Student: The target is a DUF1540 domain-containing protein from Cellulomonas: MSTLAELPPVASCSVDGCSYNDHHSCHAAAITVGGTGDAQCATFIPLSAKGGLDKVVSHVGACQRQDCQHNAHLECGADSIRVGAGHDLADCLTFAPR

The starting binder is a nanobody, numbered sequentially along its chain: QVKLQESGGGLVQPGESLTLSCAVSVRTLTINLMGWYRQAPGKQREMVASIFSNGATNYLDSVKGRFTVSRDNTKNTVKLQMNSLKPEDTAIYYCNAFSLSLGSLSRYWGQGTQVTVSS

The predicted pose of the binder on its target:
């Protein structure tokens, strides 16, 4: 987990109204996972405009949730993550408490 | 000062319906996302339904097919039609709104309206 190519991809995101979402793919360059209650995508933008990088599927660039078993050095060690509605709208659905 | 005012809560029997309504008091604010959250005593507050200004929606799995969220972008109002109510739907329901302005995402909460479904 020492290169950008080794970061876990966002395999899907069901938050269709996010500016970075296109057909359940995230096109942000990278996302940060954070939140105080549920683990959440902190990169979420609810604008009507669409954005992001056409040919990029996003990866988890940082994770603030040290209470997740996948967290190592504030990075995510999962194979991939999914983002969608949990207790809040844009949760990390792959979050696994230690 | 932004205020969200919920209405439509009450006491009902299982299987009955309620419509919740919420209006945002400030006309100059673009509301990107509106929705409903609920909190039962001793439980974590949870998203029930949300609706973006473009009409995209998200629902809590346990309410899909029973609840429908809609919004009026002209009046900045959001409604939640709750059909086939169950005792587990008993909670305080909060209206929630997000506005993104000048790169700052602001989140606003209503005071809540009680929905009680007798068991």
């Amino acid at each position: 987990m020492s290169t950008l190519a080794e970061l876990p991809p966002v395999a899907s995101c069901s938050v269709d109204g996010c500016s970075y979402n296109d057909h359940h793919s995230c096109h942000a360059a990278a996302i940060t996972v954070g939140g105080t209650g549920d683990a959440q995508c902190a990169t979420f933008i609810p604008l009507s405009a669409k954005g992001g990088l056409d040919k990029v599927v996003s990866h988890v660039g940082a994770c603030q949730r040290q209470d997740c078993q996948h967290n190592a050095h504030l990075e995510c060690g999962a194979d991939s993550i999914r983002v969608g509605a949990g207790h809040d709208l844009a949760d990390c659905l792959t979050f696994a408490p230690r | 000062q932004v205020k969200l005012q919920e209405s439509g809560g009450g006491l009902v029997q299982p299987g009955e319906s309620l419509t919740l309504s919420c209006a945002v008091s400030v006309r100059t604010l673009t509301i990107n996302l509106m929705g409903w959250y609920r909190q039962a005593p001793g439980k974590q507050r949870e998203m029930v339904a949300s609706i973006f200004s473009n009409g995209a929606t998200n629902y809590l799995d346990s309410v899909k097919g029973r609840f429908t969220v809609s919004r009026d972008n002209t009046k900045n109002t959001v409604k939640l039609q709750m059909n086939s109510l169950k005792p587990e739907d008993t909670a305080i329901y909060y209206c929630n709104a997000f506005s993104l302005s000048l790169g700052s995402l602001s989140r606003y909460w209503g005071q809540g309206t009680q929905v009680t479904v007798s068991s």

Every structure and outcome here is predicted, and none comes from measurement.

In the first trial, does the binder swap F52H give a stronger binder, a weaker binder or no change?

Tutor: A much weaker binder is predicted. F52, in CDR2, rests against the target's G17, F44, P46 and L89, a largely nonpolar patch. With histidine there is no reliable bound structure. Its smaller, more polar ring probably suits that patch poorly.

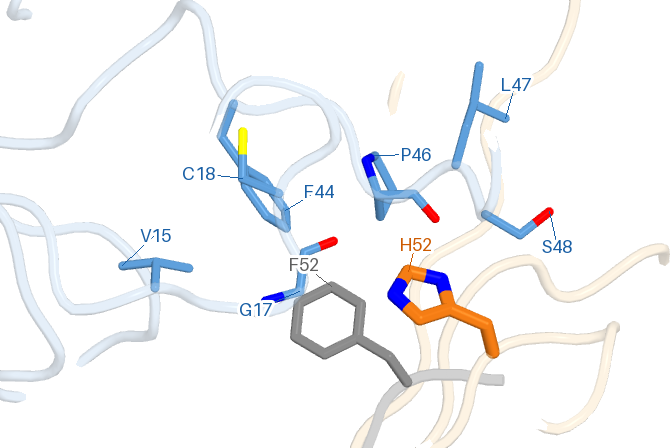
F52H near the target's G17, F44 and P46, with the old side chain gray, the new one orange and target residues blue. Only one of the repeated predictions is pictured each time, with dashes for its possible hydrogen bonds; the description keeps to bonds found in a majority of the models.

Student: Is F52L with A56V worth synthesizing for tighter binding?

Tutor: No, it is predicted to bind far worse. Leucine keeps position 52 hydrophobic but gives up the flat ring, while valine enlarges a CDR2 residue that only grazes the target's G17. The binder's placement becomes uncertain, and either swap could be responsible.

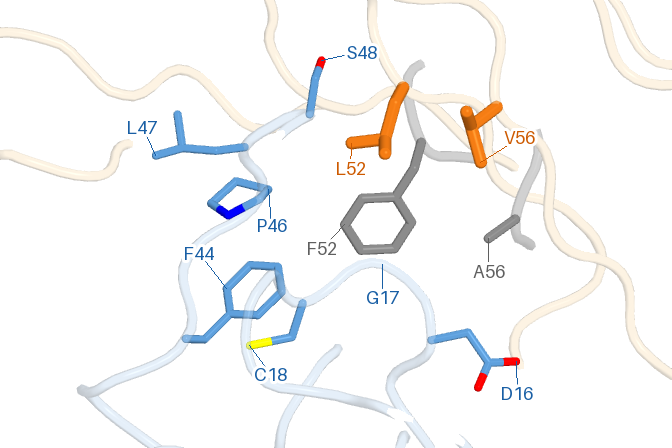
F52L and A56V beside the target's D16, G17, F44 and P46.

Student: Which way does binding move with L33G and R107L?

Tutor: Downward, in the prediction, with no dependable pose. L33 in CDR1 lies against the target's F44, and R107 in CDR3 forms a salt bridge with the target's D88. Glycine has no side chain to pack and leucine has no charge, so both losses may matter.

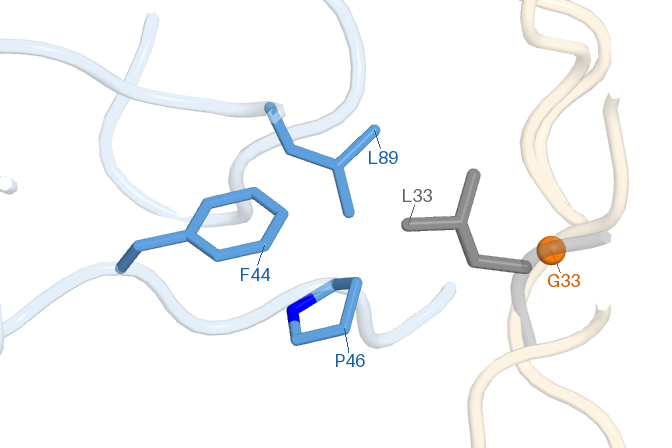
L33G with the target's F44, P46 and L89.

Student: Is F52N with R107G stronger, weaker or unchanged?

Tutor: Much weaker, as modelled, and no clear binding arrangement emerges. A small polar amide replaces the ring on the target's nonpolar patch, and glycine cannot pair with the target's D88. Their separate costs are unknown.

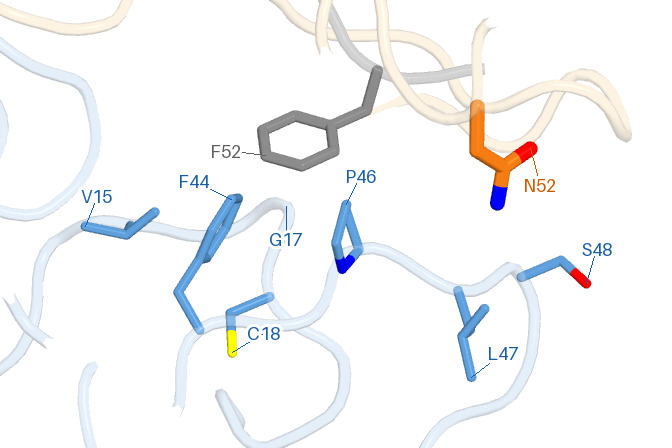
F52N among the target's G17, F44 and P46.

Student: Would F52R be worth making?

Tutor: No, its predicted binding is far worse, with no trustworthy pose. Arginine is large, but it is also flexible and charged. Size alone apparently cannot replace phenylalanine against the target's F44, P46 and L89.

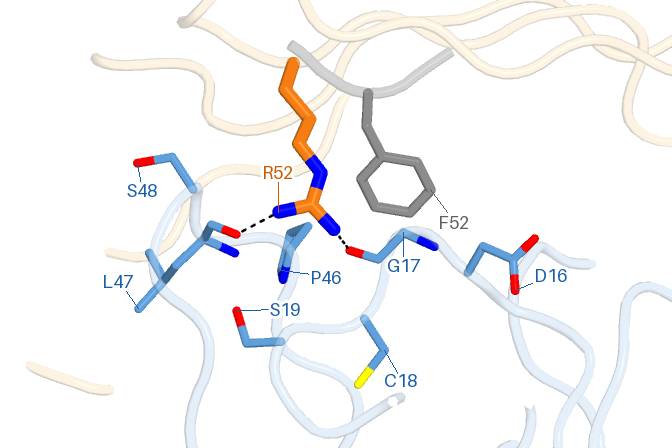
F52R near the target's D16, G17 and P46.

Student: In which direction does S53D shift binding?

Tutor: Neither, by the prediction. Serine at this CDR2 position only brushes the target's S48, and aspartate does the same. The added charge seems to find neither a partner nor a conflict.

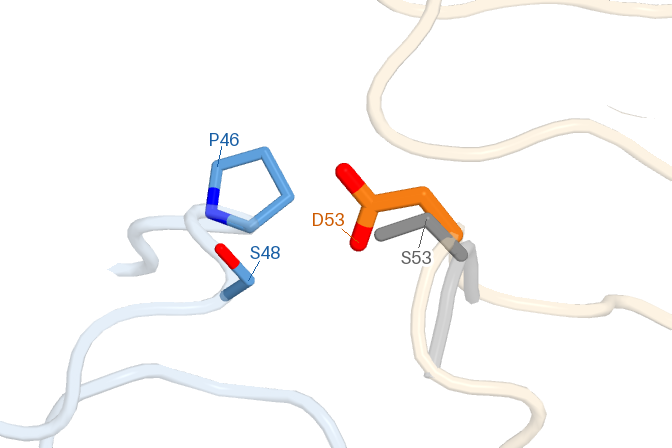
S53D beside the target's P46 and S48.

Student: How would you classify F98I with L100A?

Tutor: As a stronger predicted binder. Both swaps are in CDR3. F98 has no lasting target contact, whereas I98 lightly touches the target's P46. L100 leans on the target's L47, whereas A100 sits against P46. The binder's N32 also gains a hydrogen bond to the P46 backbone, though its L33 stops packing on the target's F44. Smaller side chains may let the loop settle closer, but neither swap can be credited alone. Both carry forward into the best design so far.

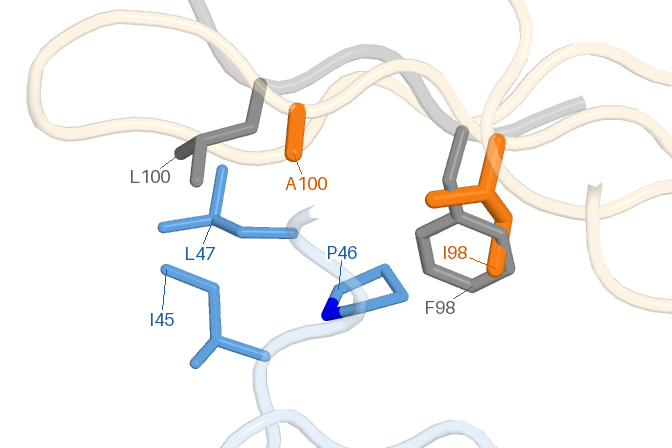
L100A and F98I along the target's I45, P46 and L47.

Student: Building on that, should I synthesize F52M with L105I?

Tutor: No, it is expected to bind far worse, and its pose is unresolved. Like F52, the CDR3 residue L105 packs against the target's F44 and P46. Both replacements are hydrophobic, so the trouble may be shape, with a flexible chain replacing a ring and isoleucine branching closer to the backbone than leucine.

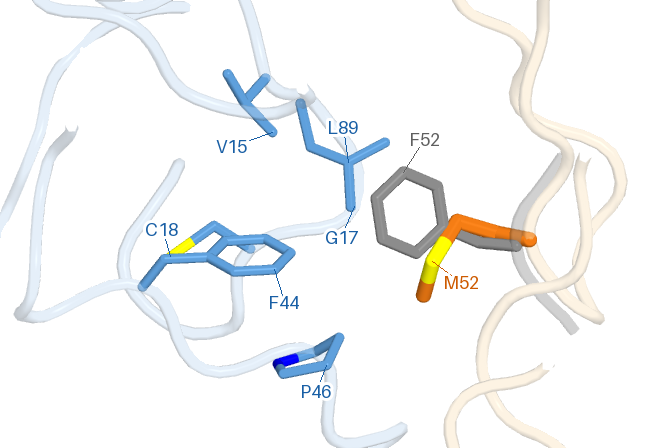
F52M with the target's G17, F44, P46 and L89.

Student: Does binding rise or fall with F52I and A100Y?

Tutor: It is predicted to fall. I52 still meets the target's G17 and P46 but misses F44 and L89, and Y100 packs on the target's I45 and L47 instead of P46. The binder's L33 picks up P46 and its S53 hydrogen-bonds to the target's S48, but N32 loses its hydrogen bond and L105 comes off P46. The new contacts apparently do not repay the losses.

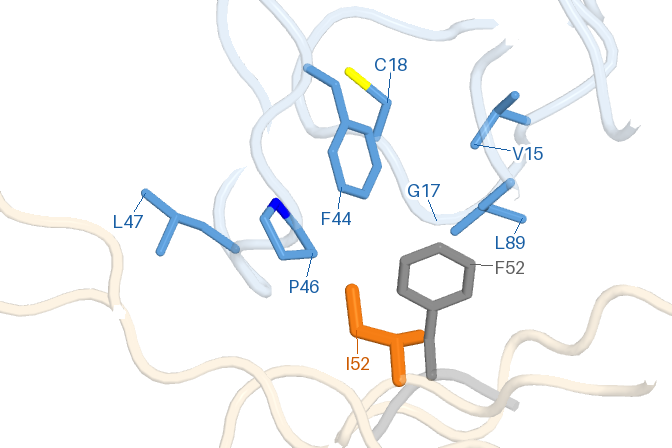
F52I near the target's G17, F44, P46 and L89.

Student: Is L33N with F52I stronger, weaker or the same?

Tutor: Far weaker in the prediction, with no convincing placement. L33 now only skims the target's F44 and L89. Putting a polar amide there while removing the ring at 52 plausibly leaves that hydrophobic surface poorly covered.

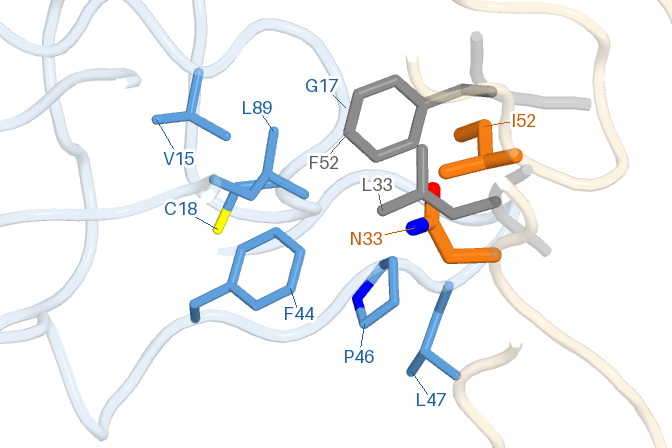
F52I and L33N around the target's F44, P46 and L89.

Student: Is F52L with I98K a candidate for synthesis?

Tutor: No, computed binding is much worse and the pose is uncertain. The ring at 52 goes again, and a charged lysine replaces an isoleucine at the edge of the target's nonpolar P46. Leucine at 52 has now fared badly with two different companion swaps, which casts suspicion on it without clearing the lysine.

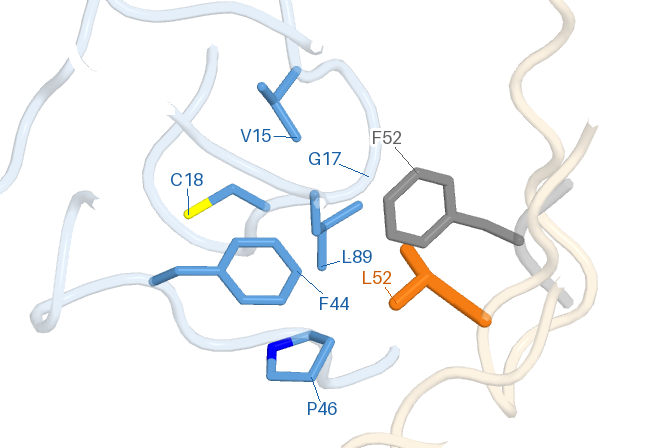
F52L beside the target's G17, F44, P46 and L89.

Student: Which way does N32G take binding?

Tutor: Downward, according to the prediction. N32 in CDR1 packs on the target's P46 and hydrogen-bonds to its backbone, while glycine hardly reaches it. The binder's L33 gains packing on the target's L89, and its Q44 a hydrogen bond to the target's H87. In this design, those seem not to make up for the missing asparagine.

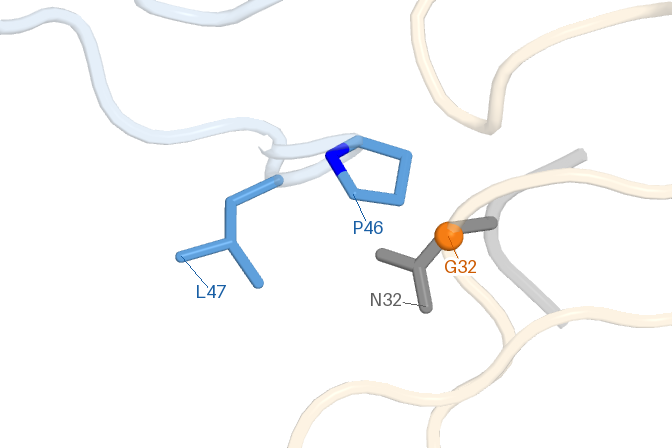
N32G next to the target's P46 and L47.

Student: Where does N58P belong: stronger, weaker or no change?

Tutor: Stronger, as predicted. N58 in CDR2 hydrogen-bonds to the backbone of the target's S14 and packs on its L89. Proline keeps only a faint touch on L89, so the gain is probably indirect. The binder's N54 now hydrogen-bonds to the backbone of the target's D16, and its L33 packs on P46 and L89, although N32's hydrogen bond and L105's packing on P46 disappear. Proline restricts the backbone and may hold CDR2 in a helpful shape. N58P joins the best design so far.

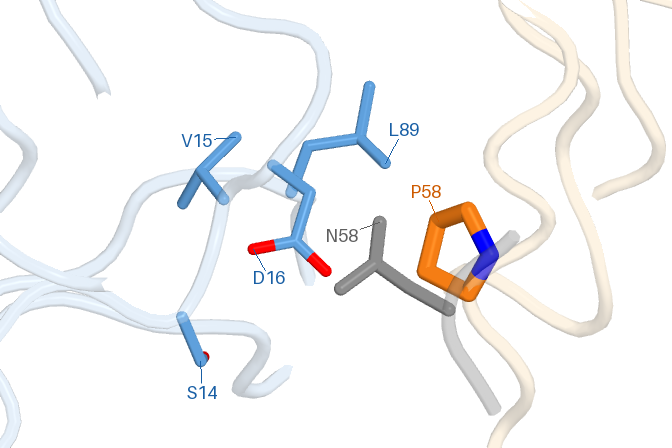
N58P with the target's S14, D16 and L89.

Student: With that proline in place, is S53D worth making?

Tutor: Probably not, since predicted binding looks about the same. As before, serine and aspartate each make only glancing contact with the target's S48.

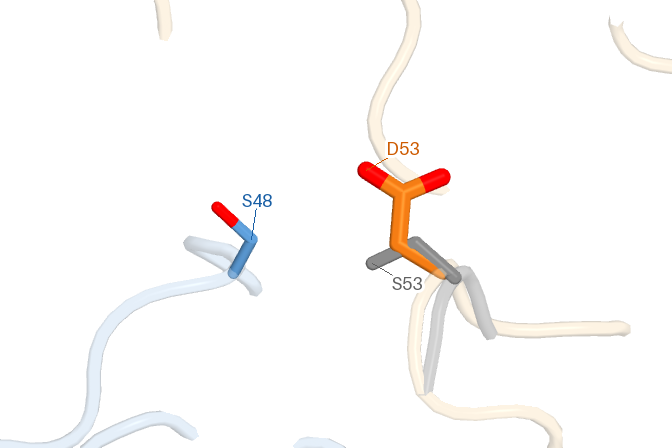
S53D facing the target's S48.

Student: What direction does binding take with L33A and S53I?

Tutor: Upward, in the prediction. A33 gives up leucine's packing on the target's F44, P46 and L89, while I53 makes firm contact with the target's S48, and the binder's N32 regains its hydrogen bond to the P46 backbone. Isoleucine's bulk may fill space that serine leaves open, and alanine may give CDR1 room to shift. Their contributions cannot be separated, but this design clearly tolerates losing L33. Both swaps enter the best design so far.

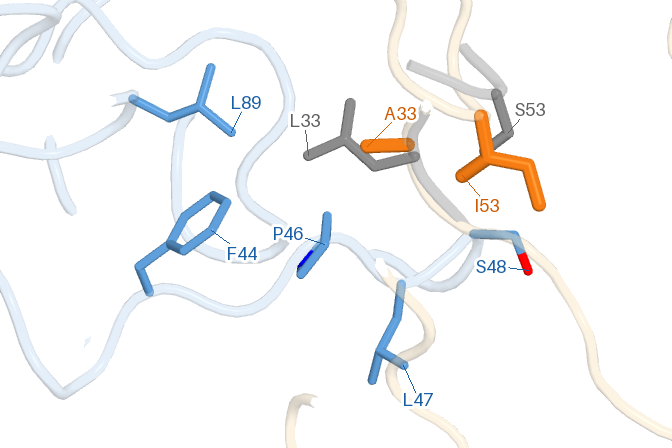
L33A and S53I with the target's F44, P46, S48 and L89.

Student: Is I31F with N32G stronger, weaker or unchanged?

Tutor: Essentially unchanged, as modelled. Neither isoleucine nor phenylalanine at CDR1 position 31 holds a contact with the target, and G32 again loses the hydrogen bond and most of the packing on the target's P46. The contacts don't explain why this costs nothing here when N32G alone did earlier. Neither swap is kept.

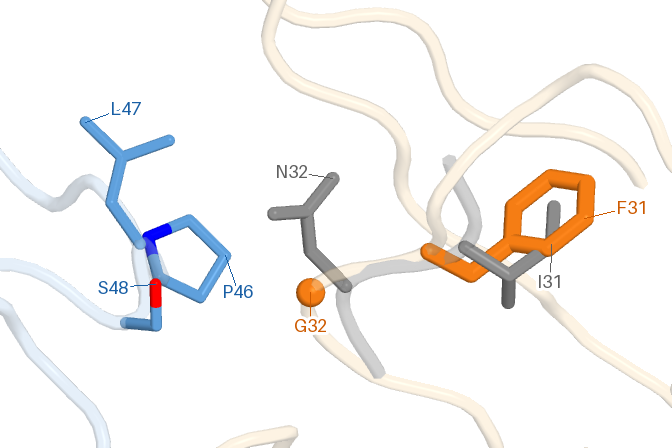
N32G and I31F near the target's P46, L47 and S48.

Student: Would synthesizing P58V pay off?

Tutor: No, it is predicted to bind worse. Valine packs on the target's L89 more fully than proline does, yet the binder's N54 loses its hydrogen bond to the target's D16 backbone. That fits the idea that position 58 matters more through loop shape than through direct contact.

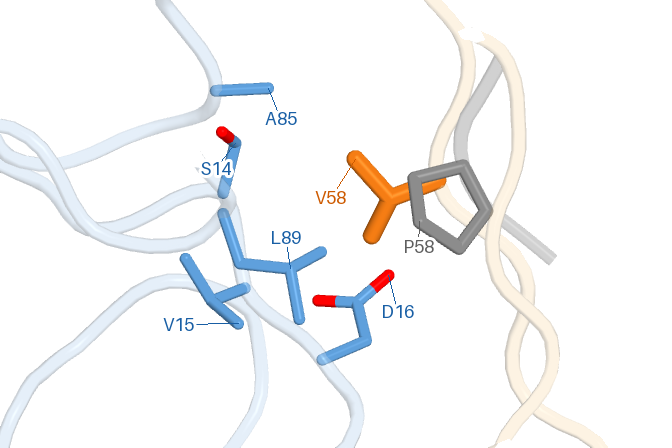
P58V beside the target's D16, A85 and L89.

Student: Does binding go up or down with S50F and N54E?

Tutor: Down, by the prediction. In CDR2, F50 turns serine's light touch on the target's L89 into real packing, but E54 loses the hydrogen bond to the target's D16 backbone and only grazes D16 and G17. Glutamate cannot donate a hydrogen bond as asparagine can, and D16 may repel its charge. The bulky F50 could also share the blame.

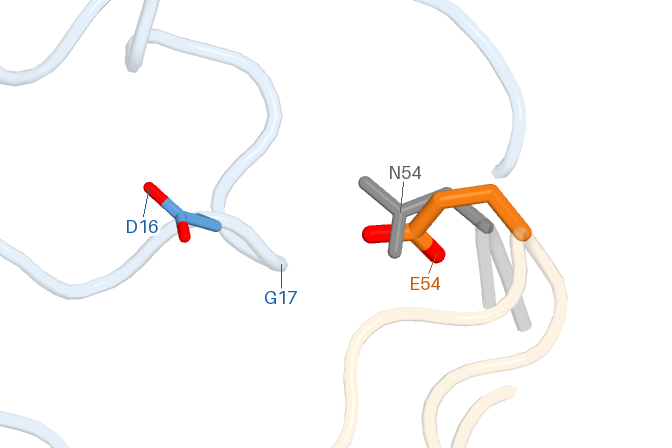
N54E next to the target's D16 and G17.

Student: Is F52S with P58I stronger, weaker or no different?

Tutor: Weaker, in the prediction. Of the ring's contacts, S52 retains just a trace with the target's G17, while I58 packs on the target's S14, V15 and A85. The binder's A33 reaches P46, its S50 packs on L89, and its N54 trades the backbone of the target's D16 for that of S48. This rearrangement apparently cannot compensate for losing both the ring and the proline.

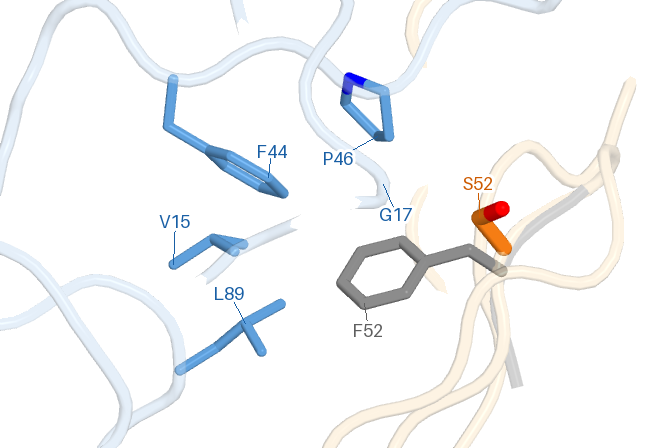
F52S with the target's G17, F44, P46 and L89.

Student: Which design comes out best overall?

Tutor: The one carrying L33A, S53I, N58P, F98I and L100A. It is predicted to bind far better than the start, with a confidently modelled interface.

Its sequence is: QVKLQESGGGLVQPGESLTLSCAVSVRTLTINAMGWYRQAPGKQREMVASIFINGATPYLDSVKGRFTVSRDNTKNTVKLQMNSLKPEDTAIYYCNAISASLGSLSRYWGQGTQVTVSS

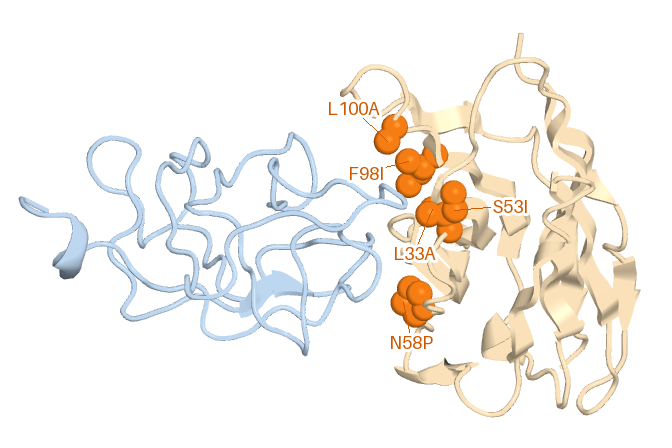
The final complex, with the target pale blue, the binder pale orange and side chains that differ from the start as orange spheres.

Student: So what does this target want from a binder?

Tutor: The predictions favor phenylalanine at binder position 52, covering the target's G17, F44, P46 and L89. Every design lacking it does worse, though only histidine and arginine are tried alone. Nearby, they favor hydrophobic side chains fitted to the target's loop from F44 to S48: L105 on F44, I45 and P46, a small A100 on I45, and I53 on S48. A33 and I98 are also favored, but their evidence, like that for A100 and I53, comes from paired swaps.

Proline is preferred at 58, with asparagine at 54 bonding to the target's D16 backbone and A56 packed against that residue. Asparagine at 32 bonds to the target's P46 backbone, though its value depends on context.

The target's D88 takes a salt bridge from the binder's R107 and a hydrogen bond from its framework Y37. Also in the framework, M47 bonds backbone to backbone with the target's H87, Q44 and E46 pack on H87, and Q44 hydrogen-bonds to the target's D38. These framework residues are never varied, and R107 is swapped only in pairs, so their individual weight is unknown.

The predictions argue against replacing F52 or P58 and, less firmly, against removing the charge at 107 or placing an acid at 54. They also discourage adding bulk just to gain contacts, since designs with more packing at 50 or 58 still fare worse.